User: The target is the gamma subunit of citrate lyase from Zymobacter palmae: MRPLMTQQTSAHAGSLESCDILVTLERCPVGQGRTLQLNIAMPELYGEHIHALIEHHLDQLGLHDVRVTAEDKGALDATILARLDTAFMRLTASAA
The starting design is a 64-residue minibinder: MSQYEKNKIKFEKFLKKMRKLAKKKGMSDKDYDVVAQDYSDIFEENKGNQLPLRMKLMKRALGV

Computed backbone of the complex, before any changes:
Amino acid sequence: MRPLMTQQTSAHAGSLESCDILVTLERCPVGQGRTLQLNIAMPELYGEHIHALIEHHLDQLGLHDVRVTAEDKGALDATILARLDTAFMRLTASAA
Amino acid sequence: MSQYEKNKIKFEKFLKKMRKLAKKKGMSDKDYDVVAQDYSDIFEENKGNQLPLRMKLMKRALGV
Repeated sequence: MRPLMTQQTSAHAGSLESCDILVTLERCPVGQGRTLQLNIAMPELYGEHIHALIEHHLDQLGLHDVRVTAEDKGALDATILARLDTAFMRLTASAA
Repeated sequence: MSQYEKNKIKFEKFLKKMRKLAKKKGMSDKDYDVVAQDYSDIFEENKGNQLPLRMKLMKRALGV
């Protein structure tokens, strides 16, 4: 990371459209840990699965001190992961 | 040829390969297009930088 003026503190990907998910990643102070705020379309049916999917993927990305906000409107697993990757890559991009 | 242009060619070949693999796993072309558009947008936003990382992430997201 080579910031000179501002670092990205948050980034998002996706939409509130049907079959999509709106994901926001926000940097938190070192040591604060991970906070997930998930609004799942069918929480009793898919809540545990989507929570575990996101937790596992964040571990693979090495994201610890972050707040993850997700508004799920029935997204496929691959869509969820793609939106997470996109938000992650936007969060880590240098402002240039 | 610029590094961006070299990476674009490599990325487009990768996208064709990923489509075939995703289709073998039962993903529709429509669902693939949604996923692929994310990684294509990020490729352009970052001017083709870090392509090996992005290809690895896409394979993982597709489960291939």
How does it sit on the target?

Model: Its second and third helices lie against a mostly helical surface. Along helix 2, Asp31, Val35 and Ile42 meet target Leu76, Ala78 and Met89, Tyr39 hydrogen-bonds to target Asp85, and Asp38 and Glu45 form salt bridges with target Arg83 and Arg90. Helix 3 contributes Arg54, Leu57, Arg60 and Ala61. All structures and binding outcomes here are computed, not measured.

User: Is a variant with histidine in place of Asn46 and tyrosine in place of Arg60 likely to gain or lose affinity?

Model: Likely to gain. Asn46 only grazes target Ala93, whereas histidine rests against Ala93 and Met89 and hydrogen-bonds to the Met89 backbone. Tyrosine keeps the contact with target His57, trades Gln60 for Leu81 and hydrogen-bonds to His56. Either ring could be responsible. Both edits enter the parent sequence, the best design so far, from which each variant is made.

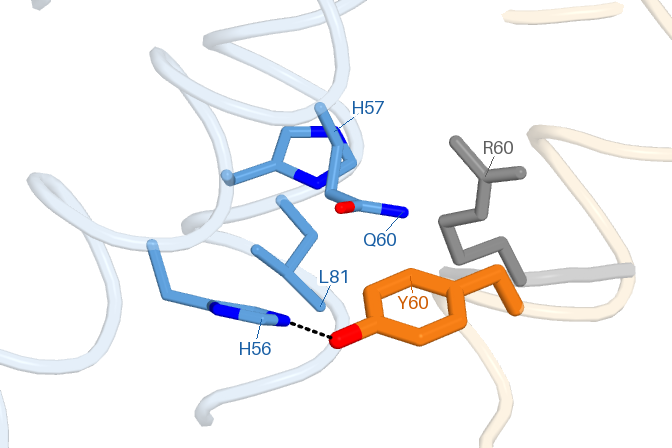
Tyrosine (new, orange) in place of Arg60 (old, gray), with target His56, His57, Gln60 and Leu81 in blue. Dashes in these pictures mark polar contacts in a single prediction; the text counts only contacts that most of the models share.

User: Label alanine in place of Met27 and phenylalanine in place of both Tyr39 and Leu62 as gain, loss or neutral.

Model: A large predicted loss, with no reliable binding pose. Phenylalanine lacks the hydroxyl that Tyr39 offers target Asp85, which may matter. Met27, in a loop, only brushes target Ala78 and Leu62 makes no lasting contact, but changing them could disturb the binder's fold.

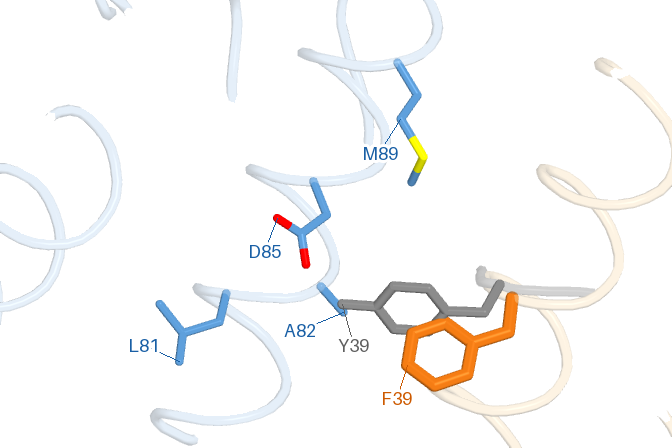
Phenylalanine in place of Tyr39, overlaid on the earlier pose, with target Leu81, Ala82, Asp85 and Met89.

User: Do glutamate in place of Val34, lysine in place of Gln37 and methionine in place of Leu57 hurt or help?

Model: They hurt predicted binding badly. Position 34 goes from skimming target Thr79 and Arg83 to a backbone hydrogen bond with Arg83, and 37 stays off the interface. Methionine keeps target Asp85 and adds Phe88 and Met89. These contacts don't explain the loss.

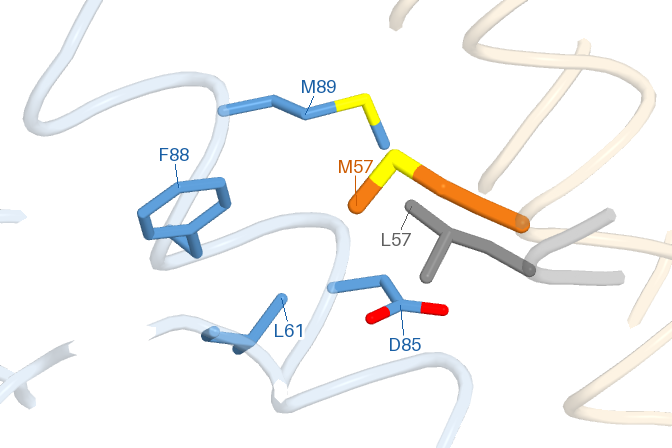
Methionine in place of Leu57, with target Leu61, Asp85, Phe88 and Met89.

User: Assume methionine in place of both Ile42 and Leu57, and arginine in place of Tyr60. Is binding predicted to drop?

Model: No, it's predicted to rise. Met42 touches target Thr86, Met89 and Arg90, as isoleucine does. Met57 again extends to target Phe88 and Met89, while Arg60 exchanges tyrosine's contacts for target Gln60. Flexible methionines may fit better around target Met89, though no edit is isolated. All three carry forward, which suggests the previous loss involves Glu34 or Lys37, or the different surroundings of Met57.

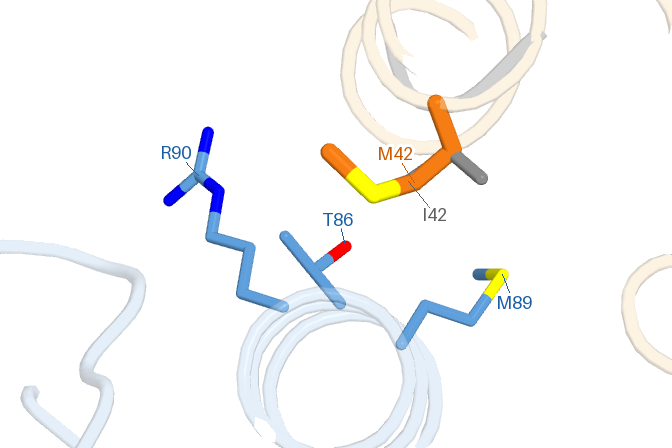
Methionine in place of Ile42, with target Thr86, Met89 and Arg90.

User: Assess methionine in place of Asp38, asparagine in place of Asp41 and isoleucine in place of Arg54.

Model: Likely to gain affinity. Position 38 gives up its salt bridge to target Arg83, but still lies against Ala82 and Arg83 and adds Thr79. Position 41 stays out of contact, and Ile54 takes over arginine's place against target Met89. Binder Glu45 and Gln50 also gain packing against target Arg90 and Met89, respectively. Nonpolar side chains plausibly suit these spots better than charges, which are costly to remove from water. This becomes the parent sequence.

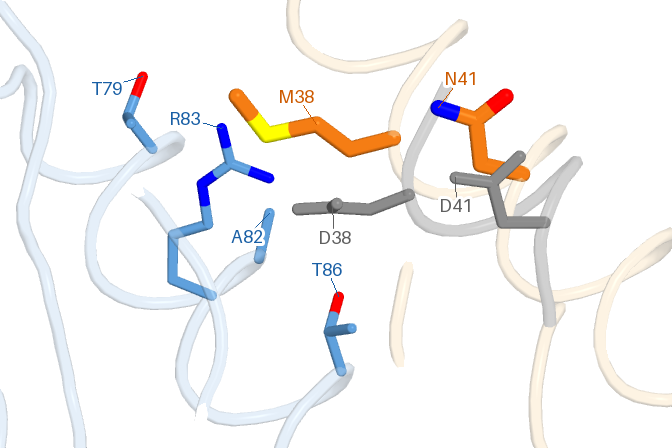
Methionine in place of Asp38 and asparagine in place of Asp41, with target Thr79, Ala82, Arg83 and Thr86.

User: Gain, loss or neutral: phenylalanine in place of Tyr39, asparagine in place of Met42 and tyrosine in place of Arg60?

Model: A large predicted loss, and the binder sits differently. Phe39 now meets target Tyr46 and Leu76, Asn42 meets target Cys19, Leu76 and the Gly74 backbone, and Tyr60 meets target Tyr46 and His49. Removing both the hydroxyl that bonds to target Asp85 and the methionine covering target Met89 may undo the original arrangement.

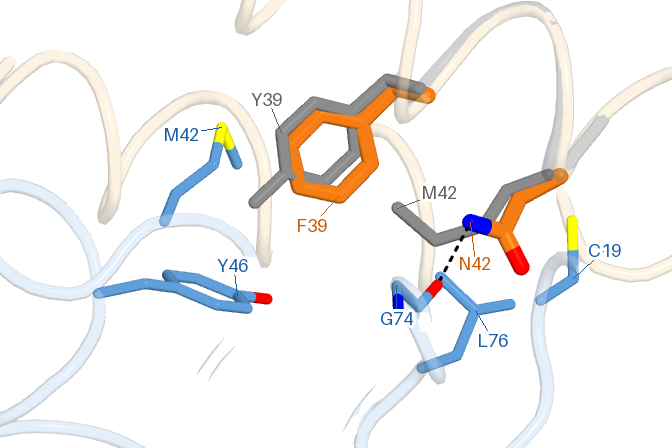
Asparagine in place of Met42 and phenylalanine in place of Tyr39, with the old binder overlaid on the new pose beside target Cys19, Met42, Tyr46, Gly74 and Leu76.

User: Say whether threonine in place of Met38 and lysine in place of Met57 hurt or help.

Model: They hurt greatly in the prediction, which finds no dependable pose. Threonine may be too short to span target Thr79, Ala82 and Arg83. Lysine could in principle pair with target Asp85, but it also brings a charge beside nonpolar Met89.

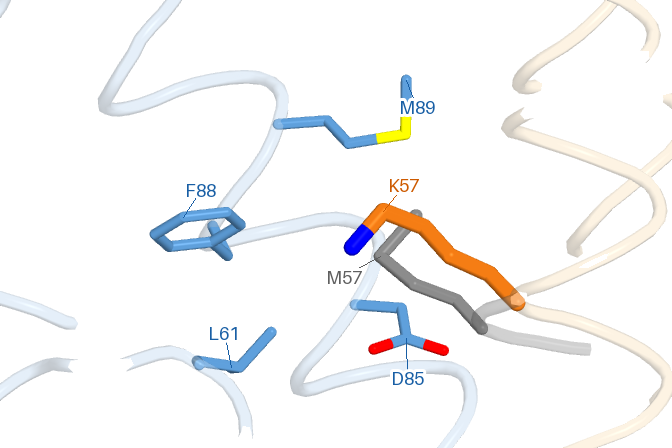
Lysine in place of Met57, with target Leu61, Asp85, Phe88 and Met89.

User: With proline in place of Leu53, leucine in place of Met57 and glutamate in place of Arg60, is binding predicted to drop?

Model: Yes, it's predicted to drop. Glu60 loses arginine's contacts with target His57 and Gln60, including the hydrogen bond. Pro53 picks up target Met89 while binder Ile54 loses it, and Leu57 keeps methionine's partners. The lost arginine contacts are a plausible cause, as is proline distorting helix 3.

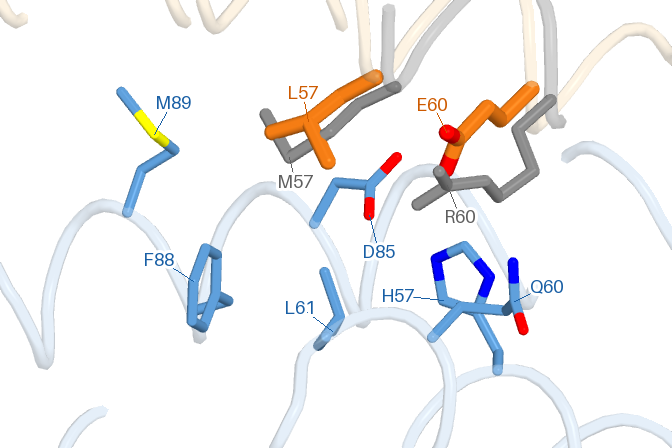
Leucine in place of Met57 and glutamate in place of Arg60, with target His57, Gln60, Leu61, Asp85, Phe88 and Met89.

User: How is affinity likely to respond to aspartate in place of Met27, methionine in place of Val35 and arginine in place of Glu45?

Model: It is likely to fall sharply, and the pose is uncertain. Arg45 replaces the salt bridge to target Arg90 with like charges. Met35 may also crowd target Ala78, and Asp27 puts a charge at a formerly nonpolar loop position.

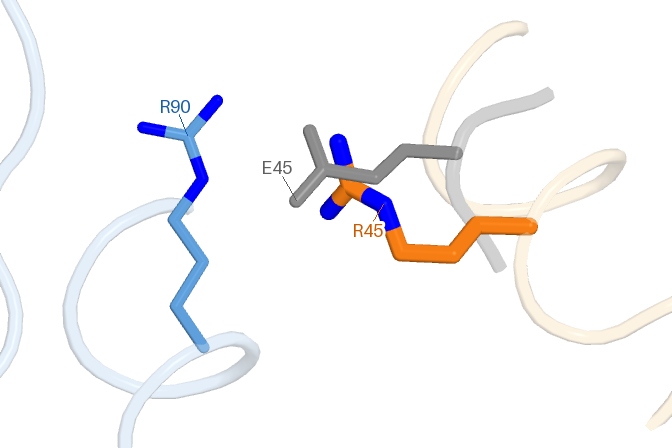
Arginine in place of Glu45, with target Arg90.

User: How would you label lysine in place of Arg19, glutamate in place of Asp33 and isoleucine in place of Met42?

Model: Neutral for predicted binding. Positions 19 and 33 keep their charges and stay off the target. Ile42 retains target Asp85, Thr86 and Met89, and binder Leu53 gains a contact with that methionine. Either nonpolar side chain seems adequate at 42, and the parent sequence stays.

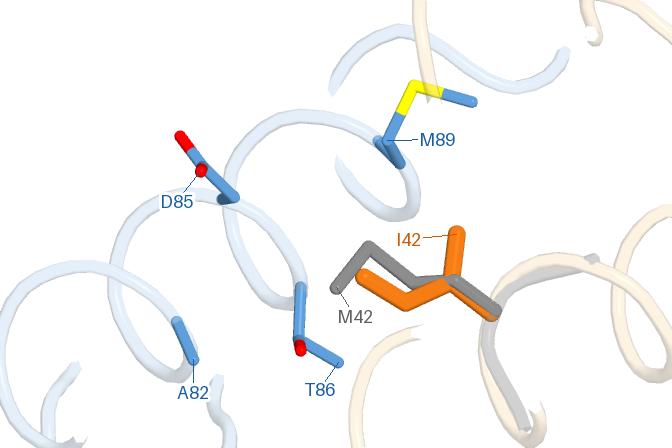
Isoleucine in place of Met42, with target Ala82, Asp85, Thr86 and Met89.

User: Does it help or hurt to put phenylalanine in place of both Asp31 and Met57, and histidine in place of Met42?

Model: It is predicted to hurt severely, leaving no convincing pose. Rigid rings may not fit where both methionines lie against target Asp85 and Met89. The effect of Phe31, at the position beside target Leu76, can't be separated from theirs.

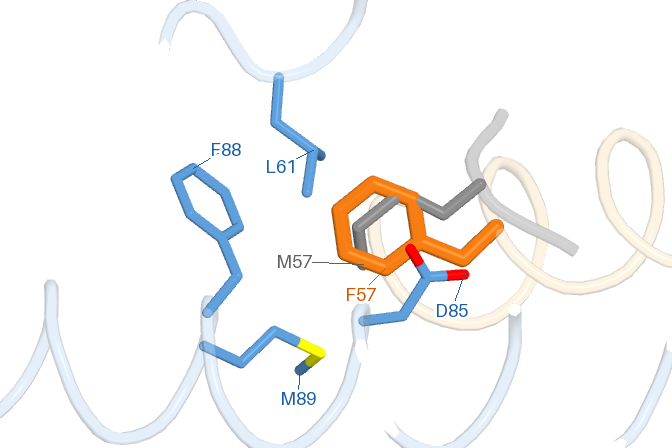
Phenylalanine in place of Met57, with target Leu61, Asp85, Phe88 and Met89.

User: Suppose serine in place of Glu45, histidine in place of Arg60 and isoleucine in place of Ala61. Does predicted binding drop?

Model: Yes, predicted binding drops steeply, and the binder can't be placed with confidence. Serine cannot form the salt bridge to target Arg90, histidine may fall short of target Gln60, and isoleucine adds bulk where alanine meets target Leu81.

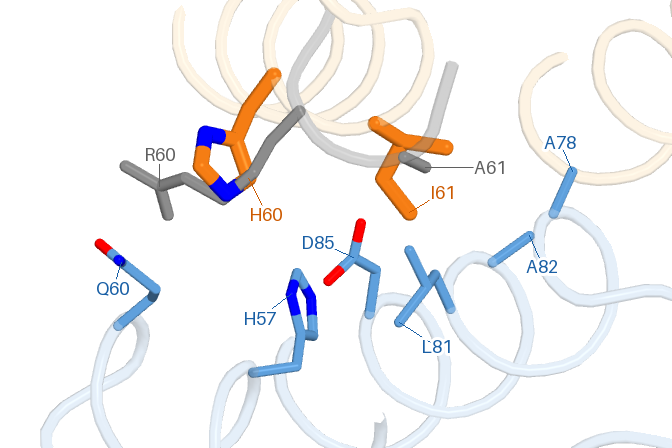
Isoleucine in place of Ala61 and histidine in place of Arg60, with target His57, Gln60, Ala78, Leu81, Ala82 and Asp85.

User: Assess threonine in place of Val35, asparagine in place of His46 and methionine in place of Ala61.

Model: Likely to lose a great deal of affinity, with no settled pose. Asparagine may forfeit histidine's contact with target Met89, but the starting design docks with Asn46. That points more toward a polar threonine against target Ala78 or an oversized methionine against Leu81.

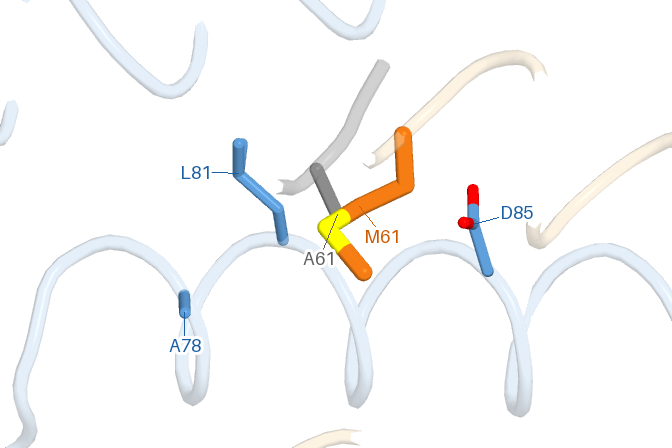
Methionine in place of Ala61, with target Ala78, Leu81 and Asp85.

User: Is lysine in place of Tyr39, with tyrosine in place of Glu45 and arginine in place of Met57, a gain, a loss or neutral?

Model: A large computed loss, without a trustworthy pose. Positive charges near target Asp85 might seem complementary, but they replace side chains that also cover nonpolar Ala82 and Met89 on the target. The salt bridge to target Arg90 goes too, so the cause may be shared.

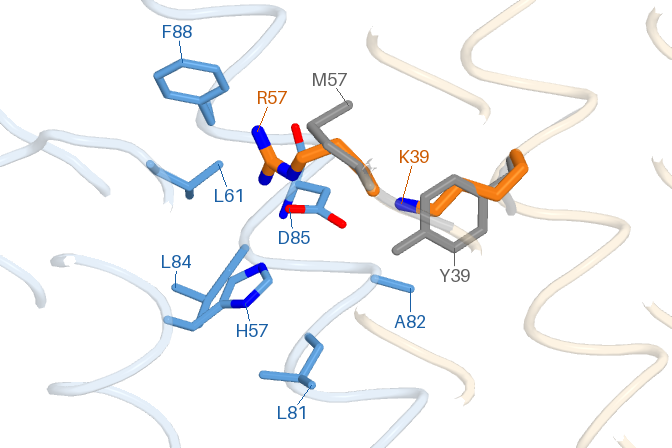
Arginine in place of Met57 and lysine in place of Tyr39, overlaid on the earlier pose, with target His57, Leu61, Leu81, Ala82, Leu84, Asp85 and Phe88.

User: Do valine in place of Met42 and leucine in place of His46 hurt or help?

Model: They hurt predicted binding. Valine keeps target Thr86 and Met89 but misses Asp85, and leucine only skims target Met89 and Ala93. Binder Arg60 loses its hydrogen bond to target Gln60, although Leu53 gains target Met89. Looser packing along helix 2 is a reasonable explanation.

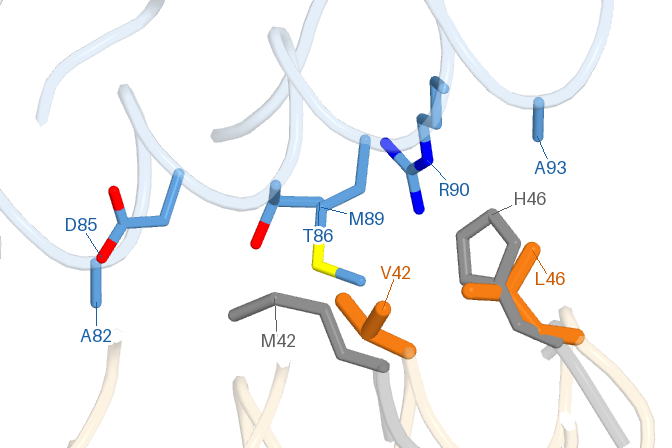
Valine in place of Met42 and leucine in place of His46, with target Ala82, Asp85, Thr86, Met89, Arg90 and Ala93.

User: Assume arginine in place of Leu53 and leucine in place of Met57. Is binding predicted to drop?

Model: No, it's predicted to stay about level. Leu53 has no lasting contact, whereas arginine reaches target Phe88 and Met89 and hydrogen-bonds to Thr92. Leu57 keeps target Asp85 and Met89. The added contacts bring no clear net benefit, so the parent sequence is unchanged.

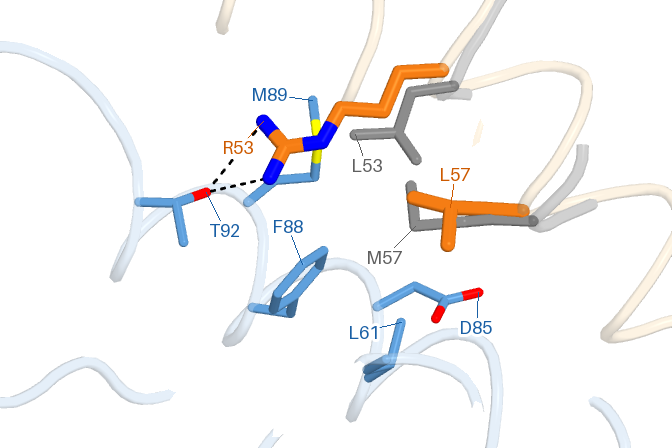
Leucine in place of Met57 and arginine in place of Leu53, with target Leu61, Asp85, Phe88, Met89 and Thr92.

User: Which design is best overall?

Model: The predictions favor this sequence: MSQYEKNKIKFEKFLKKMRKLAKKKGMSDKDYDVVAQMYSNMFEEHKGNQLPLIMKMMKRALGV
It differs from the start by Met38, Asn41, Met42, His46, Ile54 and Met57. Its predicted binding is far better, and its interface is modelled with confidence.

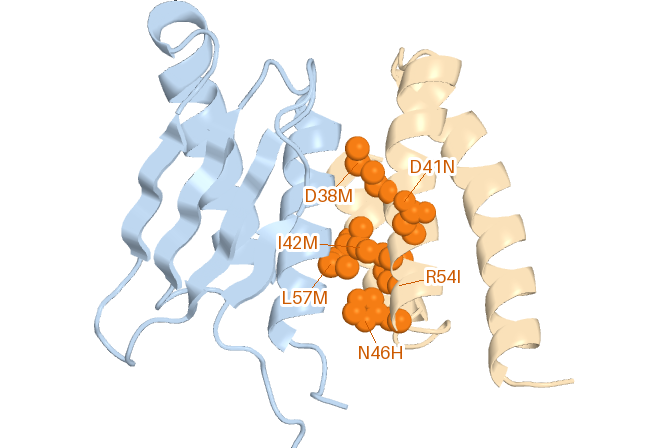
The final complex, with the target pale blue, the binder pale orange and side chains that differ from the start as orange spheres.

User: What does this target want from a binder?

Model: The predictions favor nonpolar, nonaromatic side chains along the target helix that runs from Ala78 through Arg90. On the binder, that means methionine at 38, then methionine or isoleucine at 42, isoleucine at 54 and methionine or leucine at 57, which join His46 around target Met89. They also favor keeping three polar links: Tyr39 to target Asp85, Glu45 to target Arg90 and Arg60 to target Gln60. Compact Val35 and Ala61 appear to suit target Ala78 and Leu81.

They disfavor variants with positive charge or a ring at 57, polar or shorter residues at 42, bulk at 61, or loss of the Tyr39 hydroxyl or Glu45 charge. Because every variant combines edits, each single-position preference remains an inference.